The target was N-(5'-phosphoribosyl)anthranilate isomerase from Desulfovibrio: MLLKFCGLRRQEDVALAARLGATHCGFVFHAGSPRCVDAVAVSRLESGAMLRVGVFTGQDSGEIARIMRLARLDMAQLHAGQSVECARRLGPERVIRVLWPQRYGDAAALEAAAGQYADSCALYLLDAGRTGGGSGRTLVWEDLEDLRLPHPWLLAGGMSPANLRQALARCRPDGVDCNSGVEDAPGRKNARAMTDMARLAGRS

The starting binder was this nanobody, numbered sequentially along its chain: QVQLVESGGGLVQAGGSLRLSCAASGSISNVLYMGWYRQAPGKQRELVAAIFSNGRTIYADSVKGRFTLSRDNAKNTVYLQMNSLKPEDTAVYYCNVLTALEYWGQGTQVTVSS

Predicted complex (target, then binder):
């Protein structure tokens, strides 16, 4: 399956992700995040055969495009519900569209929402809860079992070595995105957790 | 479904050249990456060279300046020109294609004699 390690900052963590056979490495460009990185610093990181993904929130399409050039990014993860027009300006082949399953009443509503982005992205990332979220009827992993999207999708939302097997028993993502679930603290990766995740995902 | 057809391996003397090719066929969409890995006996598979959809290329330090990767987008084919071959280049060379799924070729043997 596809494997993405997100929130990377240090060369040693990027190098480990590459050695473990991860397919994508993620860099956060949100100033309020403990994982936030500078575009010039990211440009100096050696990432091997991984696709370089920038995670964007408050930036418009012009600033995203500029950061992508400076940081040598291959893809933009649009993590703040950025418009179809923003995605089209970046190029659909470079866009990861983020959706939040817990915001929908059923899988059909989620599929309809994903369909609205089908011509403006190449990959989905579903930032999902492991269990029922807050107010009422939110989607959980079990509700994603038969999910059919126009493009492949990554399961995200606290993915870790402790829960990956359970998640894969409940739904069939094309890959997984790992951030906080492989950390000792916000922005500090745990090498053993990353190693365990890669082994369980069939990458190493 | 993607099928990978590799060719161009063989036996060559040190200092010689080979050209590997890998044609990707079938229902191919959203190719993110095409490249070559190699695995010598008793060693882990290692990256040799790759080209991304945006034209970005990468090379292992051990092959930089000797190997050249190129791509024919119309044919979904990647080529590896291997010049100035050394005995340590002896390995099975695998084509690798990344879409939403990852595809591997069956491998082609390259043997460099001294």

Nothing was measured in a lab; every structure and outcome was a computer prediction.

The first variant combined F52Y, R56Q and I58P in CDR2, and the predicted binding verdict was neutral. The nanobody sat differently, with Y52 keeping the ring's contact with target L51 and adding a hydrogen bond to the backbone of target T23. Q56 traded a salt bridge with target D74 for a hydrogen bond to its backbone, while P58 still touched target A49. Gains and losses may have cancelled, and the starting design stayed.

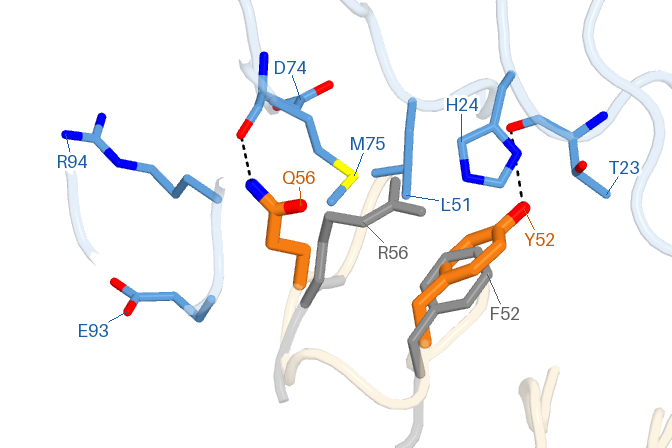
F52Y and R56Q near target T23, L51 and D74, with the old binder laid onto the new pose, old side chains gray, new ones orange and target residues blue. These views use one predicted model apiece and draw its polar contacts as dashes; the text goes by what most predictions agree on, which may be fewer bonds.

In terms of predicted binding, T99R, A100H and E102D in CDR3 were a step backward. Binder A100 had rested on target P152, and E102 had formed a salt bridge with target R203. The variant could not be placed reliably, so the cause remained unclear.

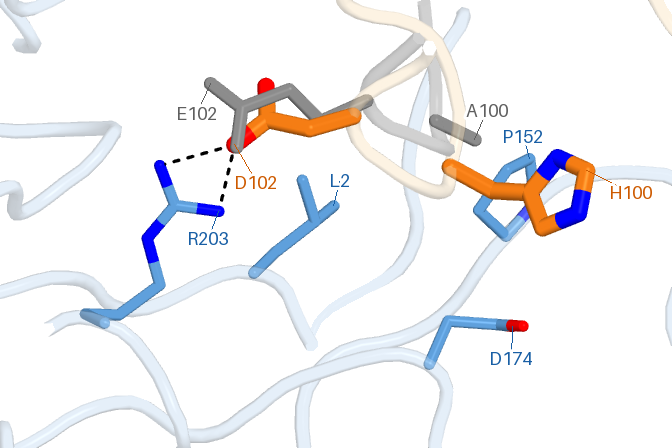
A100H and E102D near target P152 and R203.

When the binder took on A100V alone, its modelled engagement with the target was greatly enhanced. Alanine had reached only target P152, whereas valine also reached L2 and D174, its two extra methyl groups probably filling space on a partly hydrophobic patch. This mutation was carried forward.

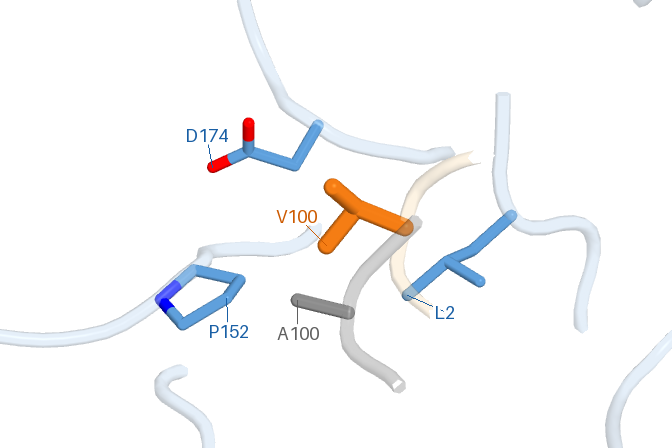
A100V beside target L2, P152 and D174.

For L32E and Y33P in CDR1 with L98D in CDR3, the predicted fit was far worse than that of the best design so far. The original side chains had lain against target L51, A49 and T23, respectively, and now no dependable arrangement emerged. Burying charges in place of leucines may have been costly, or proline may have distorted the loop.

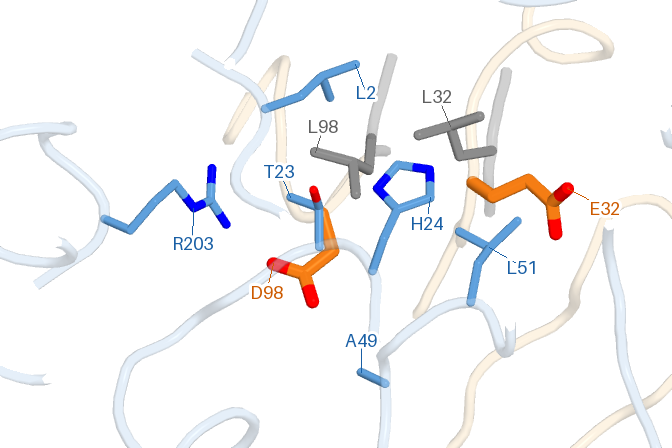
L98D and L32E, laid onto the earlier pose, near target T23 and L51.

Relative to the best design so far, Y33Q weakened the predicted association. Glutamine kept tyrosine's contact with target A49 and added a hydrogen bond to its backbone. But the binder shifted, separating its F52 from target M50 and breaking the bond from its N54 to target D74. Those losses may have outweighed the new contacts.

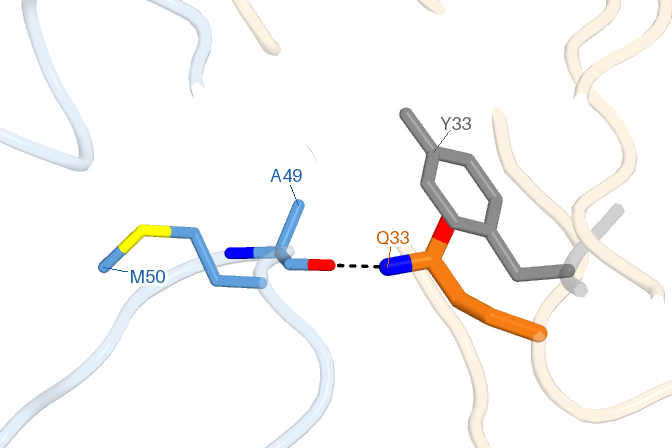
Y33Q beside target A49 and M50.

For N54Q, R56N and E102L, the computed verdict was strongly unfavorable. Binder N54 had hydrogen-bonded to target D74, while R56 and E102 had formed salt bridges with target D74 and R203. Removing both charges was a plausible cause, though there was no trustworthy complex to inspect.

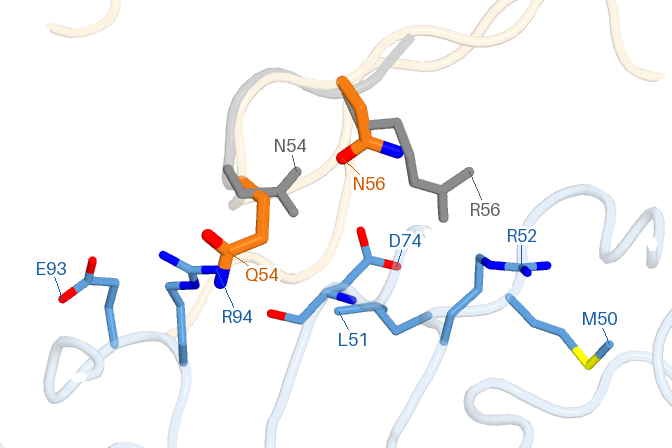
R56N and N54Q, laid onto the earlier pose, near target M50 and D74.

In predicted binding, Y33Q with N54D and I58N was an improvement over the best design so far. The binder shifted, and Q33 and N58 replaced simple packing with hydrogen bonds to the target backbone at A49 and G48. Amide side chains suit exposed backbone because they can both donate and accept such bonds. Binder L32 also reached target M75, although D54 exchanged a hydrogen bond to target D74 for a potentially repulsive pairing of negative charges. Since Y33Q alone had hurt, context apparently mattered. All three mutations were kept.

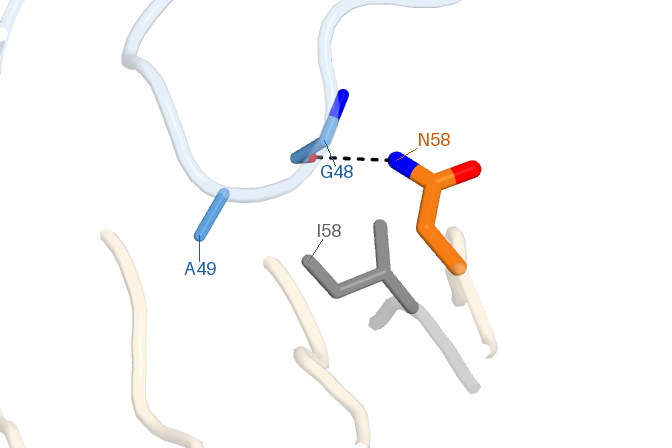
I58N beside target G48 and A49.

With T57I in CDR2 and T99Q in CDR3, the binder's expected engagement was enhanced. T99 had only grazed target L51, and T57 and both replacements lacked any consistent contact, so direct interactions did not explain the gain. Binder L101 did newly reach target L2, perhaps through a loop adjustment. Both mutations were carried forward.

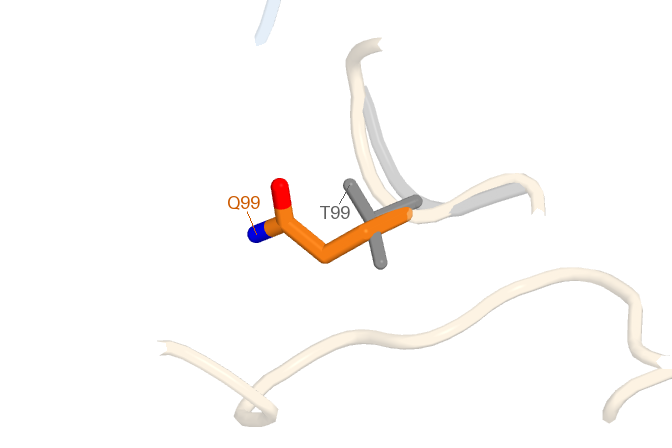
T99Q, with no target residue close enough to draw.

The modelled fit for N58L, V100A and L101N was worse than that of the best design so far. Leucine could not keep N58's hydrogen bond to target G48. Binder V100 and L101 had together covered target L2, A122, L123, P152 and D174, but their replacements reached only P152. Either loss could have contributed.

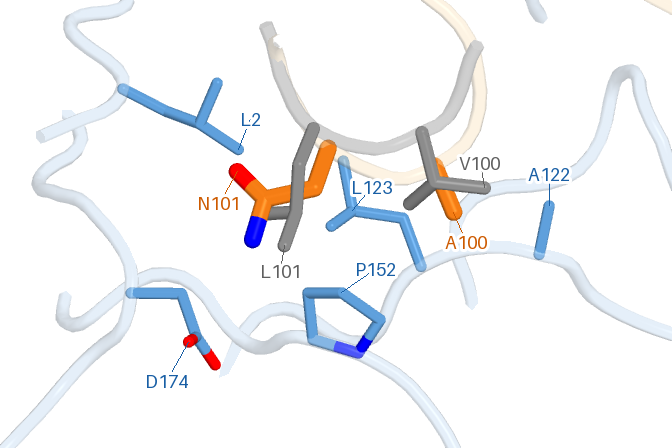
V100A and L101N near target L2, L123 and P152.

Compared with the best design so far, F52R greatly weakened the predicted association. Phenylalanine had lain against target A49 and L51. Arginine instead made hydrogen bonds to the target backbone at G48 and M50 and a salt bridge with D74, while binder L47 and A50 lost packing nearby. The polar bonds apparently could not replace a snug nonpolar fit.

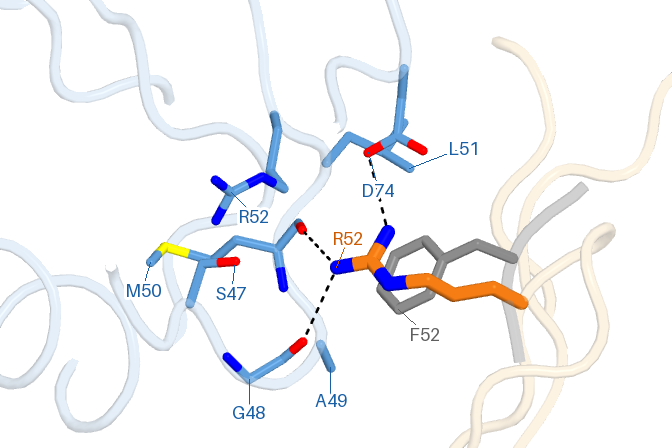
F52R among target G48, A49, M50, L51 and D74.

On L32T, A50V and L101A, the predicted verdict was strongly unfavorable. Binder position 50 still touched target A49, but T32 let go of target L51 and M75, and A101 let go of target L2, P152 and D174. Shortening both leucines probably loosened two separate patches at once.

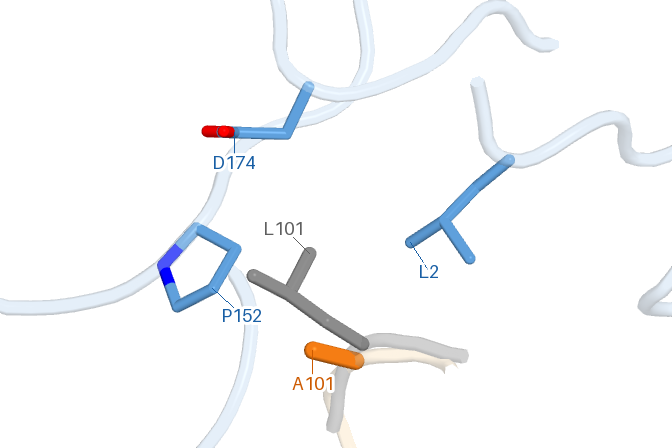
L101A near target L2, P152 and D174.

In terms of modelled binding, F52I was a large step backward. Where the ring had pressed against target A49 and L51, isoleucine merely brushed L51 and D74, and binder Q33 lost its hydrogen bond. Hydrophobicity alone seemed insufficient here without the reach and flat face of an aromatic ring.

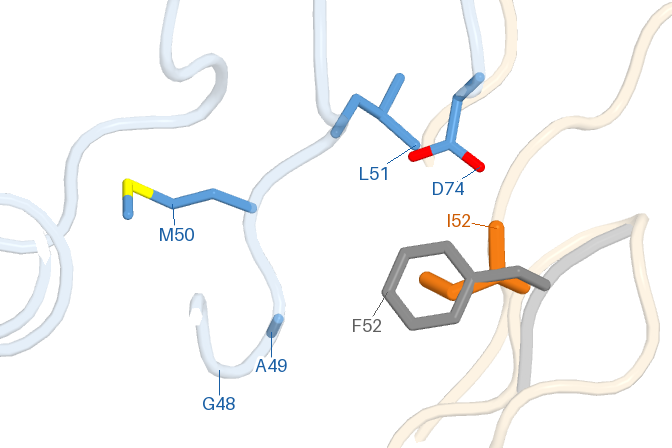
F52I near target A49, L51 and D74.

When the binder took on L101V, its predicted engagement was impaired. Valine kept the contact with target P152 but lost L2 and D174. The side chain that had helped at binder position 100 was apparently too short one position along.

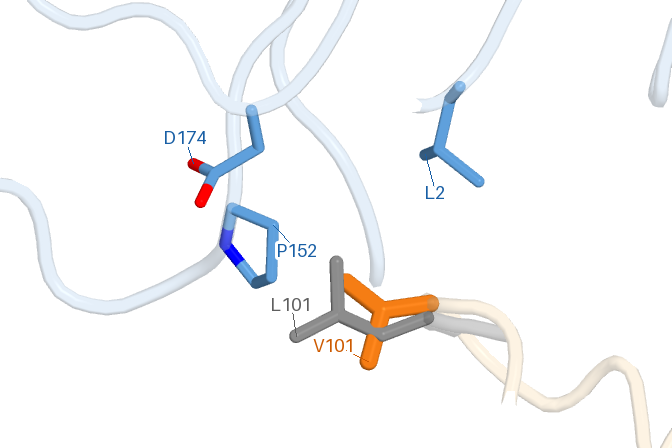
L101V near target L2, P152 and D174.

For L32I, R56H and L98S, the computed fit was far worse than that of the best design so far. Binder I32 kept target L51 but lost M75, H56 gave up the salt bridge with target D74, and S98 no longer reached target T23. Lost packing and lost charge pairing could both have mattered.

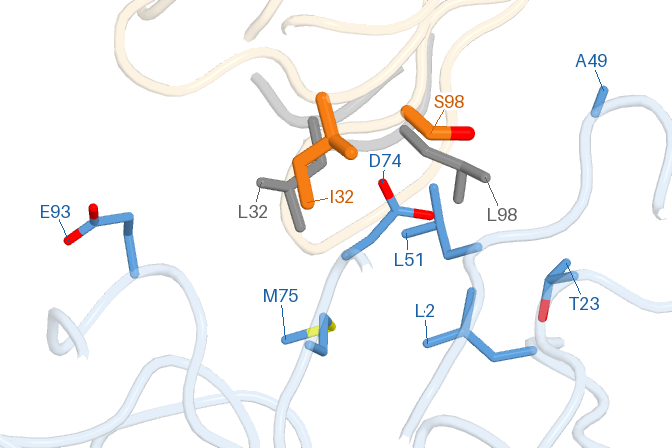
L32I and L98S near target T23, L51 and M75.

Relative to the best design so far, F52I, N58F and E102R sharply weakened the predicted association. No reliable placement emerged. F52I had already been damaging alone, N58F removed the amide that bonded to target G48, and E102R put a positive charge where the binder had paired with target R203.

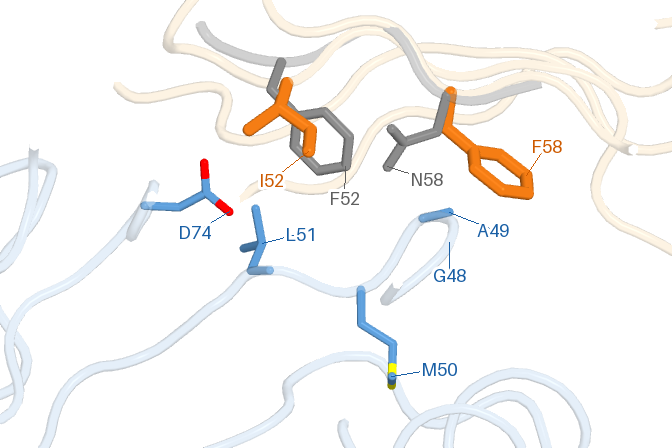
F52I and N58F, laid onto the earlier pose, near target G48, A49 and L51.

The best design overall carried Y33Q, N54D, T57I, I58N, T99Q and A100V, and was predicted to bind far better than the start, with a confidently modelled interface: QVQLVESGGGLVQAGGSLRLSCAASGSISNVLQMGWYRQAPGKQRELVAAIFSDGRINYADSVKGRFTLSRDNAKNTVYLQMNSLKPEDTAVYYCNVLQVLEYWGQGTQVTVSS

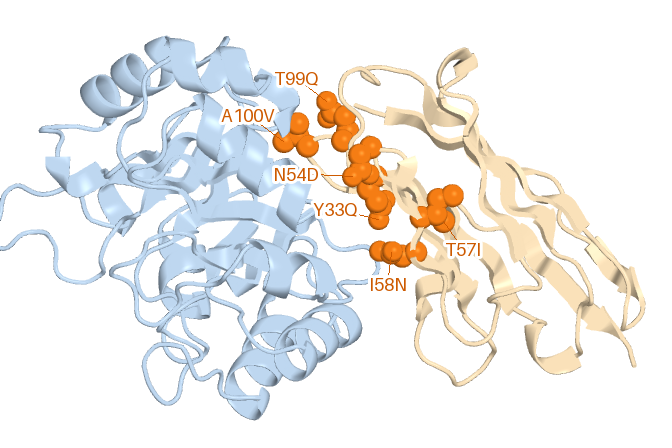
The final complex, with the target pale blue, the binder pale orange and side chains that differ from the start as orange spheres.

So what did this target want from a binder? Most clearly, the predictions favored well-sized nonpolar side chains on two patches. One took an aromatic ring at binder position 52, against target A49 and L51. The other took valine at 100 and leucine at 101, around target L2, L123 and P152.

On the less direct evidence of combined mutations, they also favored binder leucines at 32 and 98 beside target L51, amides at 33 and 58 bonding to the target backbone in a design that also carried N54D, and binder R56 and E102 opposite target D74 and R203. They argued against shortening or charging the contact leucines, giving up both salt bridges, or replacing the ring at 52, even for extra polar bonds.